Mutating a minibinder against SpoVG

The target is septation protein SpoVG, from the candidate phyla of bacteria.

Target sequence: MQITEVKVFPAKENGRLKAYATIVFDNSFIIRDLKIIEGNKGHFVSMPSRRRKDGTFRDIVHPLNSETRQAIEDSVIKEYHNSVESV

Starting binder sequence: SFSAKNAMGDFLDAQIEAAKEGPISANDLQAKFDAFYADAMKKAGGDKKEARLMRRYARHFNRFARMMKKATGYVSYSDLLHFRVELFNQ

Modelled complex:
């Protein structure tokens, strides 16, 4: 499975949630509502999740191995940085 | 000088990294926070502003940890990320 498209949509406020993202695999499968969150030394990427009645969050989708998680994170963060380079 | 916000962020970021491989025991997380909190309050020293902020973070964290214990006993990557965002957007 190859990531074939990444789009990033900046969040409207100056909080730690910086943006939302979509990714497309093999031009054939889309995942929406990934989030880019600023940490102290870098960014985290959150998978789409559902808030349960007990207050916990459960990922709707998630990578099954570290290589796939890293590929998603790297692609999303790279596109986020490209999106913030404009004047 | 000591920053409660920066220390809390570092603590949470470390837990978020650890949770990438799977949910963390809520009891283990609480124990780590208790040790962190004790150290953070020592580092705040007589700085009343930073000490007050650290106590505020502890109230929010303890409520969060208690909710996770009651719900599943575990804290996921997503749980921690949402908590981090909400904590610092106040």
């Amino acid at each position: 499975m190859q990531i074939t498209e990444v789009k990033v949509f900046p969040a409207k406020e100056n909080g730690r949630l910086k943006a939302y993202a979509t990714i497309v695999f093999d031009n054939s499968f889309i995942i929406r509502d990934l989030k880019i969150i600023e940490g102290n030394k870098g960014h985290f990427v959150s998978m789409p999740s559902r808030r349960r009645k007990d207050g916990t969050f459960r990922d709707i989708v998630h990578p099954l191995n570290s290589e796939t998680r890293q590929a998603i994170e790297d692609s999303v963060i790279k596109e986020y940085h490209n999106s913030v380079e404009s004047v | 000088s000591f920053s409660a916000k920066n220390a809390m962020g570092d603590f949470l970021d470390a837990q978020i990294e650890a949770a990438k491989e799977g949910p963390i025991s809520a009891n283990d997380l609480q124990a780590k926070f208790d040790a962190f909190y004790a150290d953070a309050m020592k580092k705040a020293g007589g700085d009343k502003k930073e000490a007050r902020l650290m106590r505020r973070y502890a109230r929010h964290f303890n409520r969060f940890a208690r909710m996770m214990k009651k719900a599943t006993g575990y804290v996921s990557y997503s749980d921690l990320l949402h908590f981090r965002v909400e904590l610092f957007n106040q």

Every structure and binding effect described here is predicted by computation, not measured.

1. The first mutant combines A71L and F88I. Binder A71, in helix 3, rests against target D54, while F88, in helix 4, grazes target R16. What is the predicted effect on binding? Decline, and a large one. No reliable complex emerges, so the starting design remains the parent, the best design so far. Leucine may crowd a spot suited to alanine, but either mutation could be responsible.

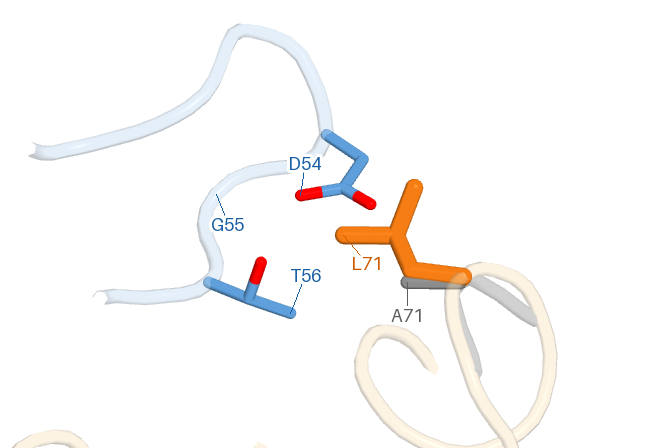
A71L is laid onto the parent's pose near target D54, G55 and T56, with the old side chain gray, the new one orange and target residues blue. These views use one predicted model apiece and draw its polar contacts as dashes; a bond that most other predictions lack is treated as absent in the text.

2. Next come L81R and N89D, both in helix 4. L81 nestles against target I37, F44 and S46, and N89 only brushes target G15 and R16. Is the target predicted to be held more firmly than by the parent? No, far less firmly. The mutant has no dependable placement. A plausible cause is the cost of burying arginine's charge in a largely hydrophobic patch.

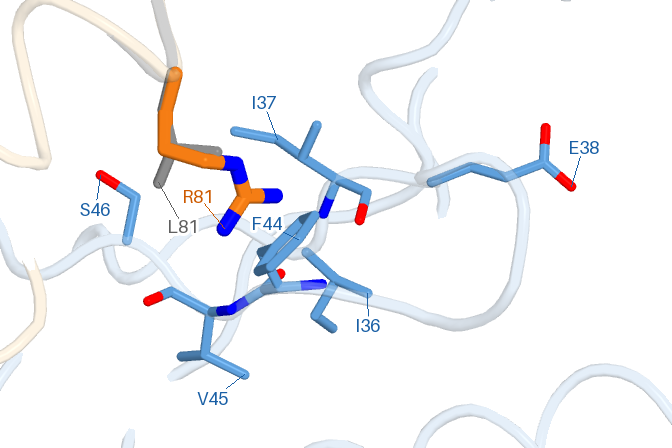
L81R is laid onto the parent's pose beside target I37, F44 and S46.

3. In helix 4, Y77 lies against target V45 and hydrogen-bonds to its backbone, while S78 skims target S46, S49, F57 and D59. Do Y77R and S78A reduce predicted binding? No, they increase it greatly, and this mutant becomes the parent. R77 keeps the backbone bond and adds a salt bridge to target E73, despite the like charge of target R69 nearby. A78 settles against target F57, while binder E17 loses its packing with target F44. The charge pair and the small nonpolar contact may both help.

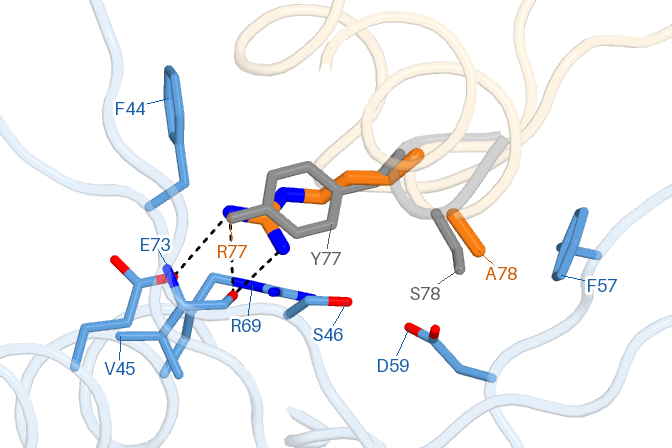
Y77R and S78A are shown with target V45, F57, R69 and E73.

4. A71S and H82G alter the alanine beside target D54 and a helix 4 histidine that leans on target F57. Should this mutant bind worse than the parent? Yes, it is predicted to bind far worse, and its position on the target is uncertain. Glycine removes the side chain that meets F57 and tends to loosen helices, though the serine may also contribute.

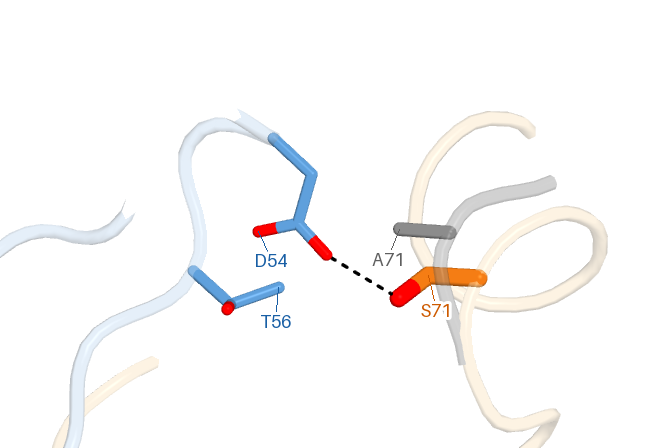
A71S is shown near target D54 and T56.

5. E17Q changes a helix 1 residue now just within reach of target F44, and L81Q replaces the leucine against target I37, F44 and S46. What verdict describes the predicted effect on binding? Decline, by a wide margin. No convincing bound arrangement is found. Glutamine is uncharged, so if position 81 is the cause, polarity alone may be enough to spoil that patch.

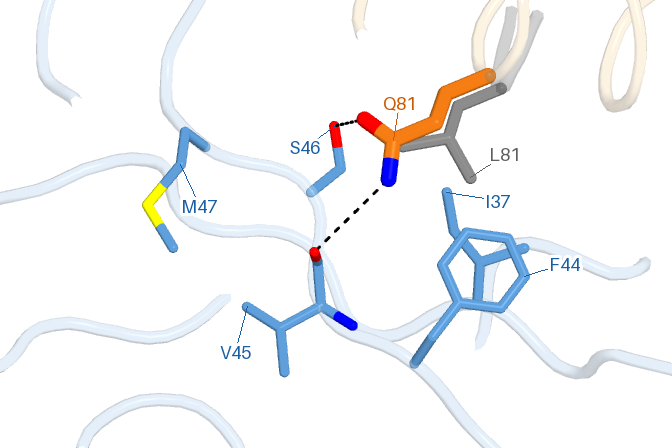
L81Q is shown among target I37, F44, V45 and S46.

6. This mutant pairs A71Y with N89Q. A71 touches target D54, and in the current parent N89 hydrogen-bonds to the backbone of target R16. Is a firmer hold predicted? No, a much weaker one. Y71 still meets D54, but Q89 makes no lasting contact. The bulky ring may fit poorly, or the lost bond may matter; this pair cannot separate the two.

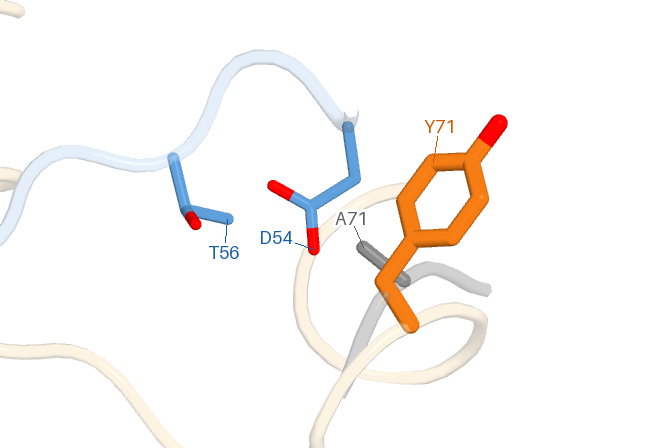
A71Y is shown with target D54 and T56.

7. N6, in helix 1, makes a backbone hydrogen bond with target N40. D79, in helix 4, sits against target T56, bonds to the backbone of target F57 and forms a salt bridge with target R58. Do N6Q and D79L weaken predicted binding? Yes, severely. The mutant cannot be placed with confidence. Leucine's side chain can make neither of aspartate's polar interactions, which makes D79L the likelier cause.

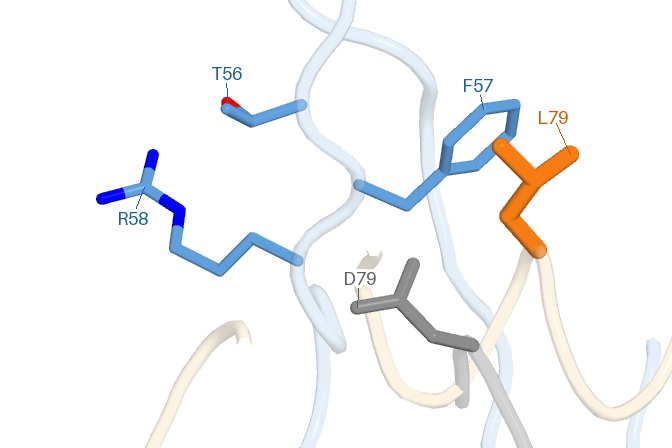
D79L is shown beside target T56, F57 and R58.

8. L81M and F88Y change the leucine on target I37, F44 and S46 and the ring now resting on target R16. Is this mutant expected to bind worse than the parent? No, about the same, and the parent stays. M81 keeps all three contacts and adds target V45. Y88 has no steady partner, and binder R84 loses its contacts with target E38 and G39. Unlike arginine and glutamine, methionine preserves the hydrophobic character that position 81 seems to need.

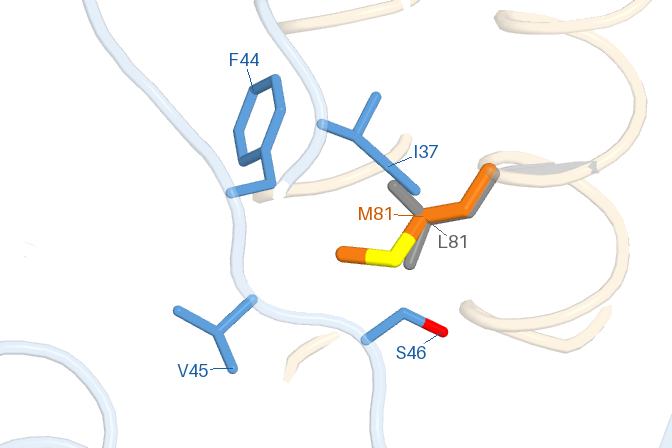
L81M is shown with target I37, F44, V45 and S46.

9. Now M67R accompanies N89D. M67, in helix 3, lightly touches target D54 and G55, while N89 bonds to the backbone of target R16. How does predicted binding respond? Improvement. This mutant is the new parent. R67 makes no persistent contact, whereas D89 keeps the bond and lies against target G15 and R16. A negative charge may suit that arginine-bearing loop, although neither mutation is tested alone. The result also points to L81R as the problem in mutant 2.

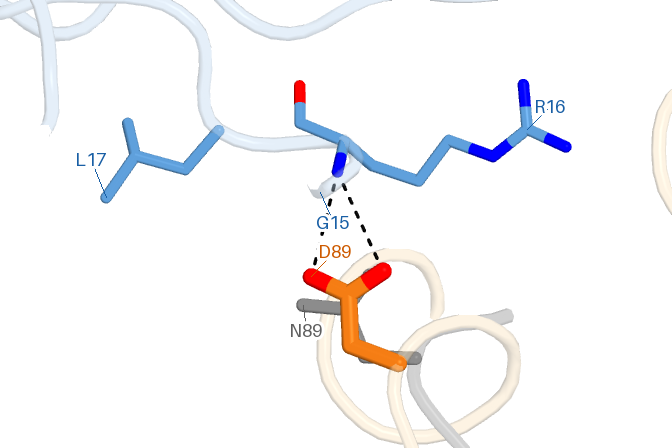
N89D is shown beside target G15, R16 and L17.

10. In helix 1, D13 and I16 both press against target F44, and D13 also hydrogen-bonds to the backbone of target N40. With D13Y and I16A, is the modelled grip firmer? No, far weaker. No trustworthy complex results. Tyrosine probably cannot reproduce aspartate's short-range bond, and alanine offers F44 much less hydrophobic surface.

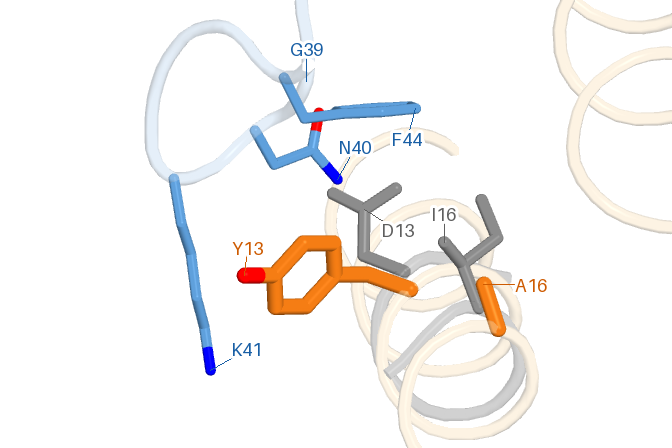
D13Y and I16A are shown with target G39, N40, K41 and F44.

11. N6S alters the residue with a backbone bond to target N40. S76F replaces a loop serine that lies against target R58 and hydrogen-bonds both to it and to the backbone of target F57. Does the pair reduce predicted binding? Yes, sharply, leaving the binding mode unresolved. Phenylalanine has no hydroxyl and needs much more room, so it is the more natural suspect.

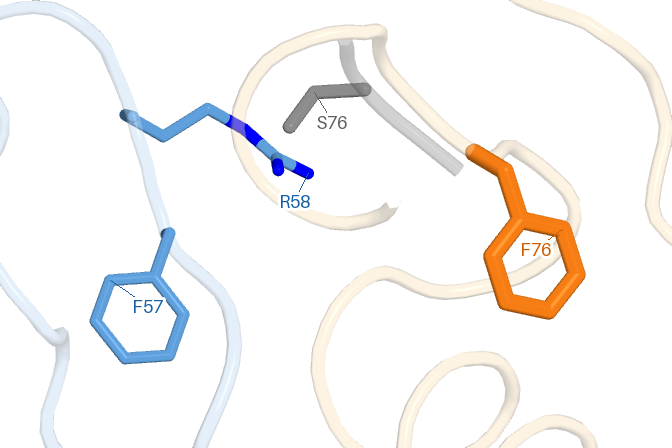
S76F is laid onto the parent's pose beside target F57 and R58.

12. A71V and A78L enlarge two alanines, which touch target D54 and F57 respectively. Should binding be worse than the parent's? Yes, far worse in the prediction, which yields no settled complex. Both sites may have little spare room, and valine is also less favorable in a helix. All four mutants at position 71 have fared badly, though each carries a second mutation.

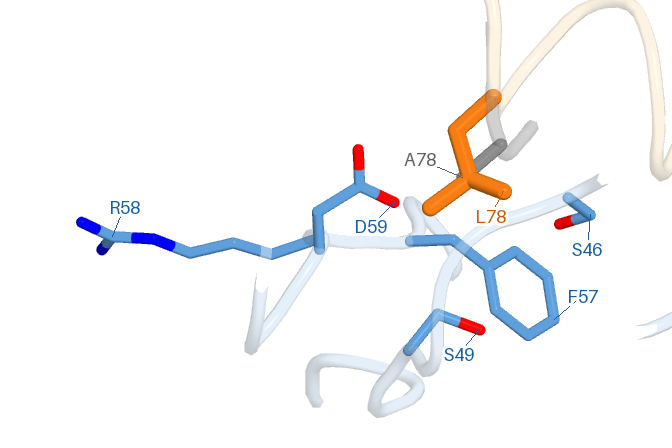
A78L is shown among target S46, S49, F57 and D59.

13. I16M and D79E are chemically conservative. I16 contacts target F44, and D79 engages target T56, F57 and R58. Which word sums up the predicted change in binding? Decline, and a steep one. The mutant finds no reliable seat. Glutamate keeps the charge but reaches farther, so position 79 may need aspartate's exact geometry. Losing isoleucine's branched shape could also matter.

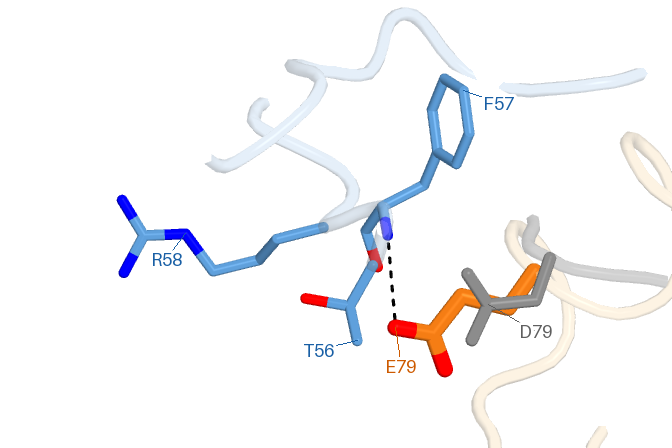
D79E is shown with target T56, F57 and R58.

14. E21K changes a loop residue that now has no steady target contact. R84L replaces a helix 4 arginine that hydrogen-bonds to target N40 and the E38 backbone, touches target G39 and sits near the like charge of target R16. Is the target predicted to be bound more firmly? Yes, more firmly, and this mutant becomes the parent. K21 has no steady partner either, but L84 rests against R16. Binder D13 gains contact with target G39 and N40 and a bond to the backbone of target K41. Relieving repulsion may outweigh the lost bonds, though E21K could contribute.

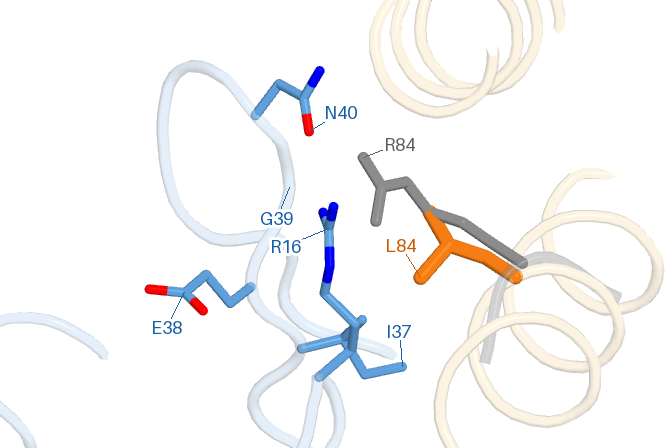
R84L is shown with target R16, E38, G39 and N40.

15. Binder D13 now touches target G39, N40 and F44 and bonds to the target's N40 and K41 backbones. D89 lies against target G15 and R16 and bonds to the target's R16 and L17 backbones. Do D13E and D89N reduce predicted binding? Yes, they reduce it. The new glutamate gains a salt bridge to R16 but loses the K41 bond, and N89 merely grazes G15. The added charge pair apparently cannot make up for the changes at the two loops.

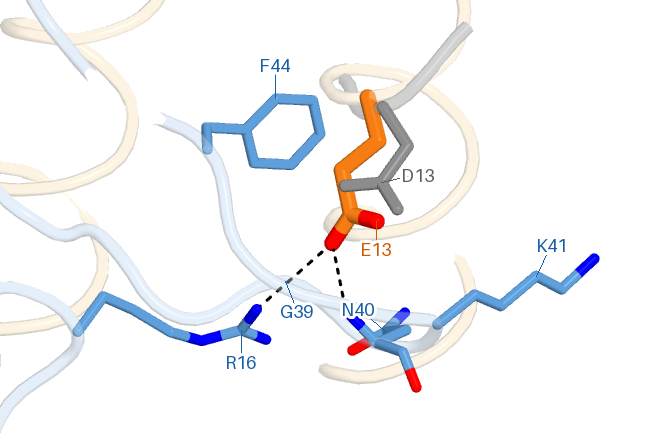
D13E is shown with target R16, G39, N40, K41 and F44.

16. A78I and L84W add bulk where A78 meets target F57 and L84 meets target R16. Is worse binding expected than for the parent? Yes, much worse. I78 additionally reaches target S49, while W84 adds target G39, F44 and a bond to the target's E38 backbone. However, binder D13 loses its packing with target G39 and N40, and binder S76 loses its bond to F57. The larger side chains probably displace their neighbors, so new contacts come at a price.

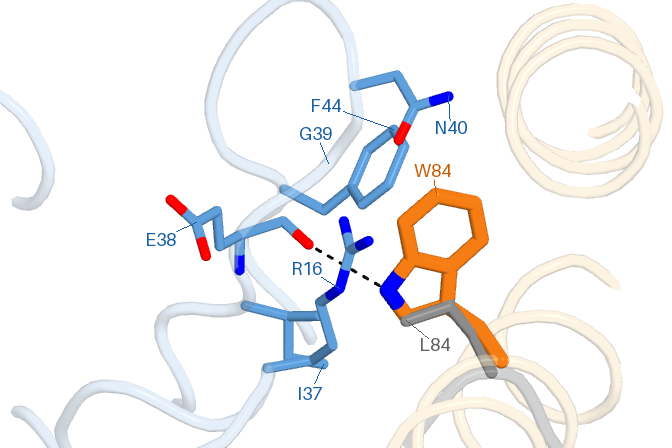
L84W is shown among target R16, E38, G39, N40 and F44.

17. N6Y and D89Y introduce two tyrosines. N6 currently has both backbone and side-chain hydrogen bonds with target N40, and D89 engages target G15, R16 and L17. What change in binding is predicted? None, or close to it, and the parent stays. Y6 keeps the backbone bond and leans on N40, while Y89 instead contacts target E13. The bonds of D89 thus appear dispensable, which shifts suspicion in mutant 15 toward D13E.

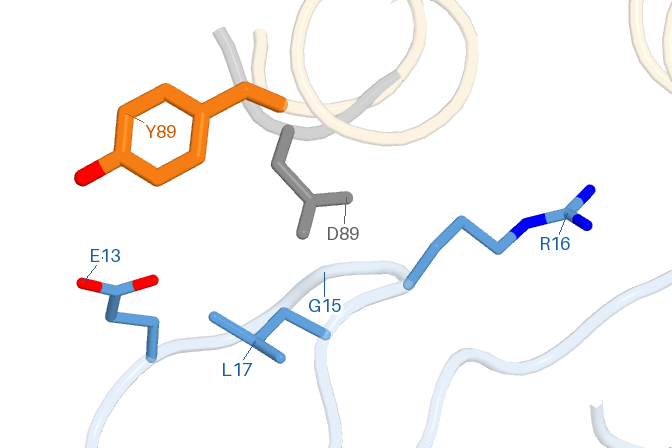
D89Y is shown near target E13, G15, R16 and L17.

18. N6T and D89H change the same two residues, the partners of target N40 and of the target's G15–L17 loop. Is the predicted hold firmer than the parent's? No, about as firm, so neither mutation is kept. T6 retains only the backbone bond, and H89 just brushes target E13. A main-chain bond can survive a change of side chain, which may explain this tolerance and suggests that D79L and S76F drove the losses in mutants 7 and 11.

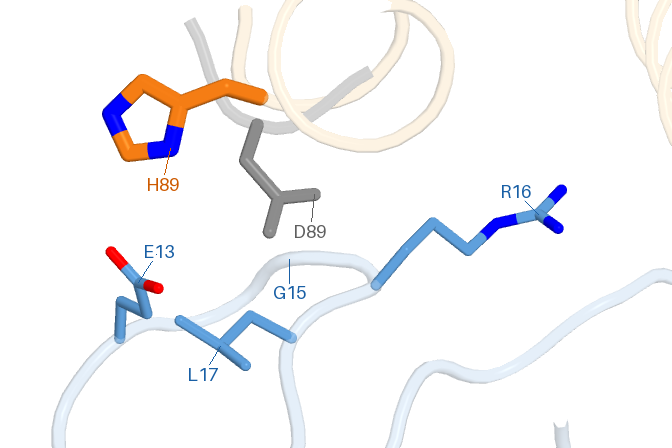
D89H is shown near target E13, G15, R16 and L17.

19. In helix 1, K5 makes glancing contact with target R16, and D10 hydrogen-bonds to target N40. Do K5Y and D10T reduce predicted binding? No, it holds at about the same level, and the parent is retained. Y5 lies against R16 and hydrogen-bonds to it, while T10 preserves the bond to N40, presumably through its hydroxyl. The contacts do not explain why the added interaction brings no gain.

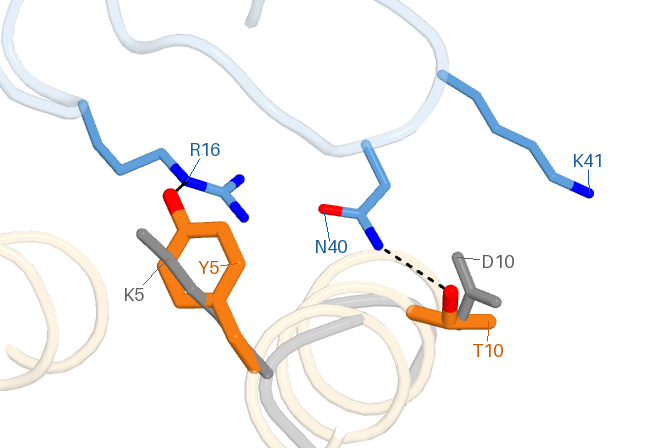
D10T and K5Y are shown with target R16, N40 and K41.

The best design overall is mutant 14, which carries E21K, M67R, Y77R, S78A, R84L and N89D. It is predicted to bind far better than the starting design, with a confidently modelled interface.

Final binder sequence: SFSAKNAMGDFLDAQIEAAKKGPISANDLQAKFDAFYADAMKKAGGDKKEARLMRRYARHFNRFARRMKKATGYVSRADLLHFLVELFDQ

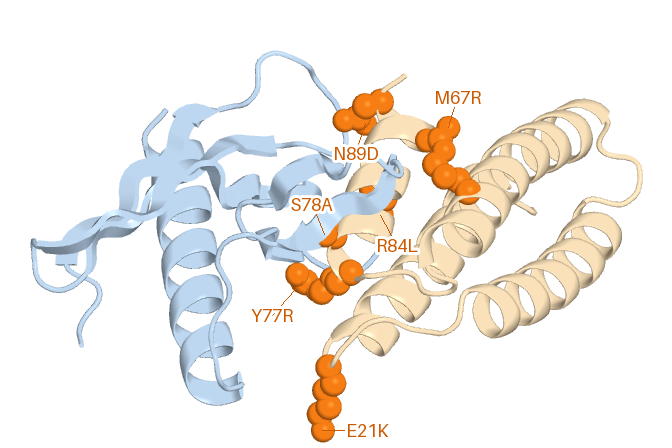
The final complex is shown with the target pale blue, the binder pale orange and side chains that differ from the start as orange spheres.

Because the mutations come in pairs, preferences at single positions are inferences. The predictions favor an interface carried mainly by helix 4, with leucine or methionine at binder position 81 against target I37, F44 and S46. They favor arginine at 77 to pair with target E73, and leucine at 84 beside target R16. Along the target's D54–R58 stretch, they favor alanine at 71 and 78, serine at 76, aspartate at 79 and histidine at 82. In helix 1, aspartate at 13 suits the target's G39–K41 loop, and isoleucine at 16 suits target F44. Binder positions 5, 6, 10 and 89 appear more forgiving.

The predictions argue against polar or charged side chains at 81, added bulk at 71, 76 or 78, tryptophan at 84, and trimming the side chains at 16 or 82. They also disfavor replacing the aspartates at 13 and 79, even with glutamate.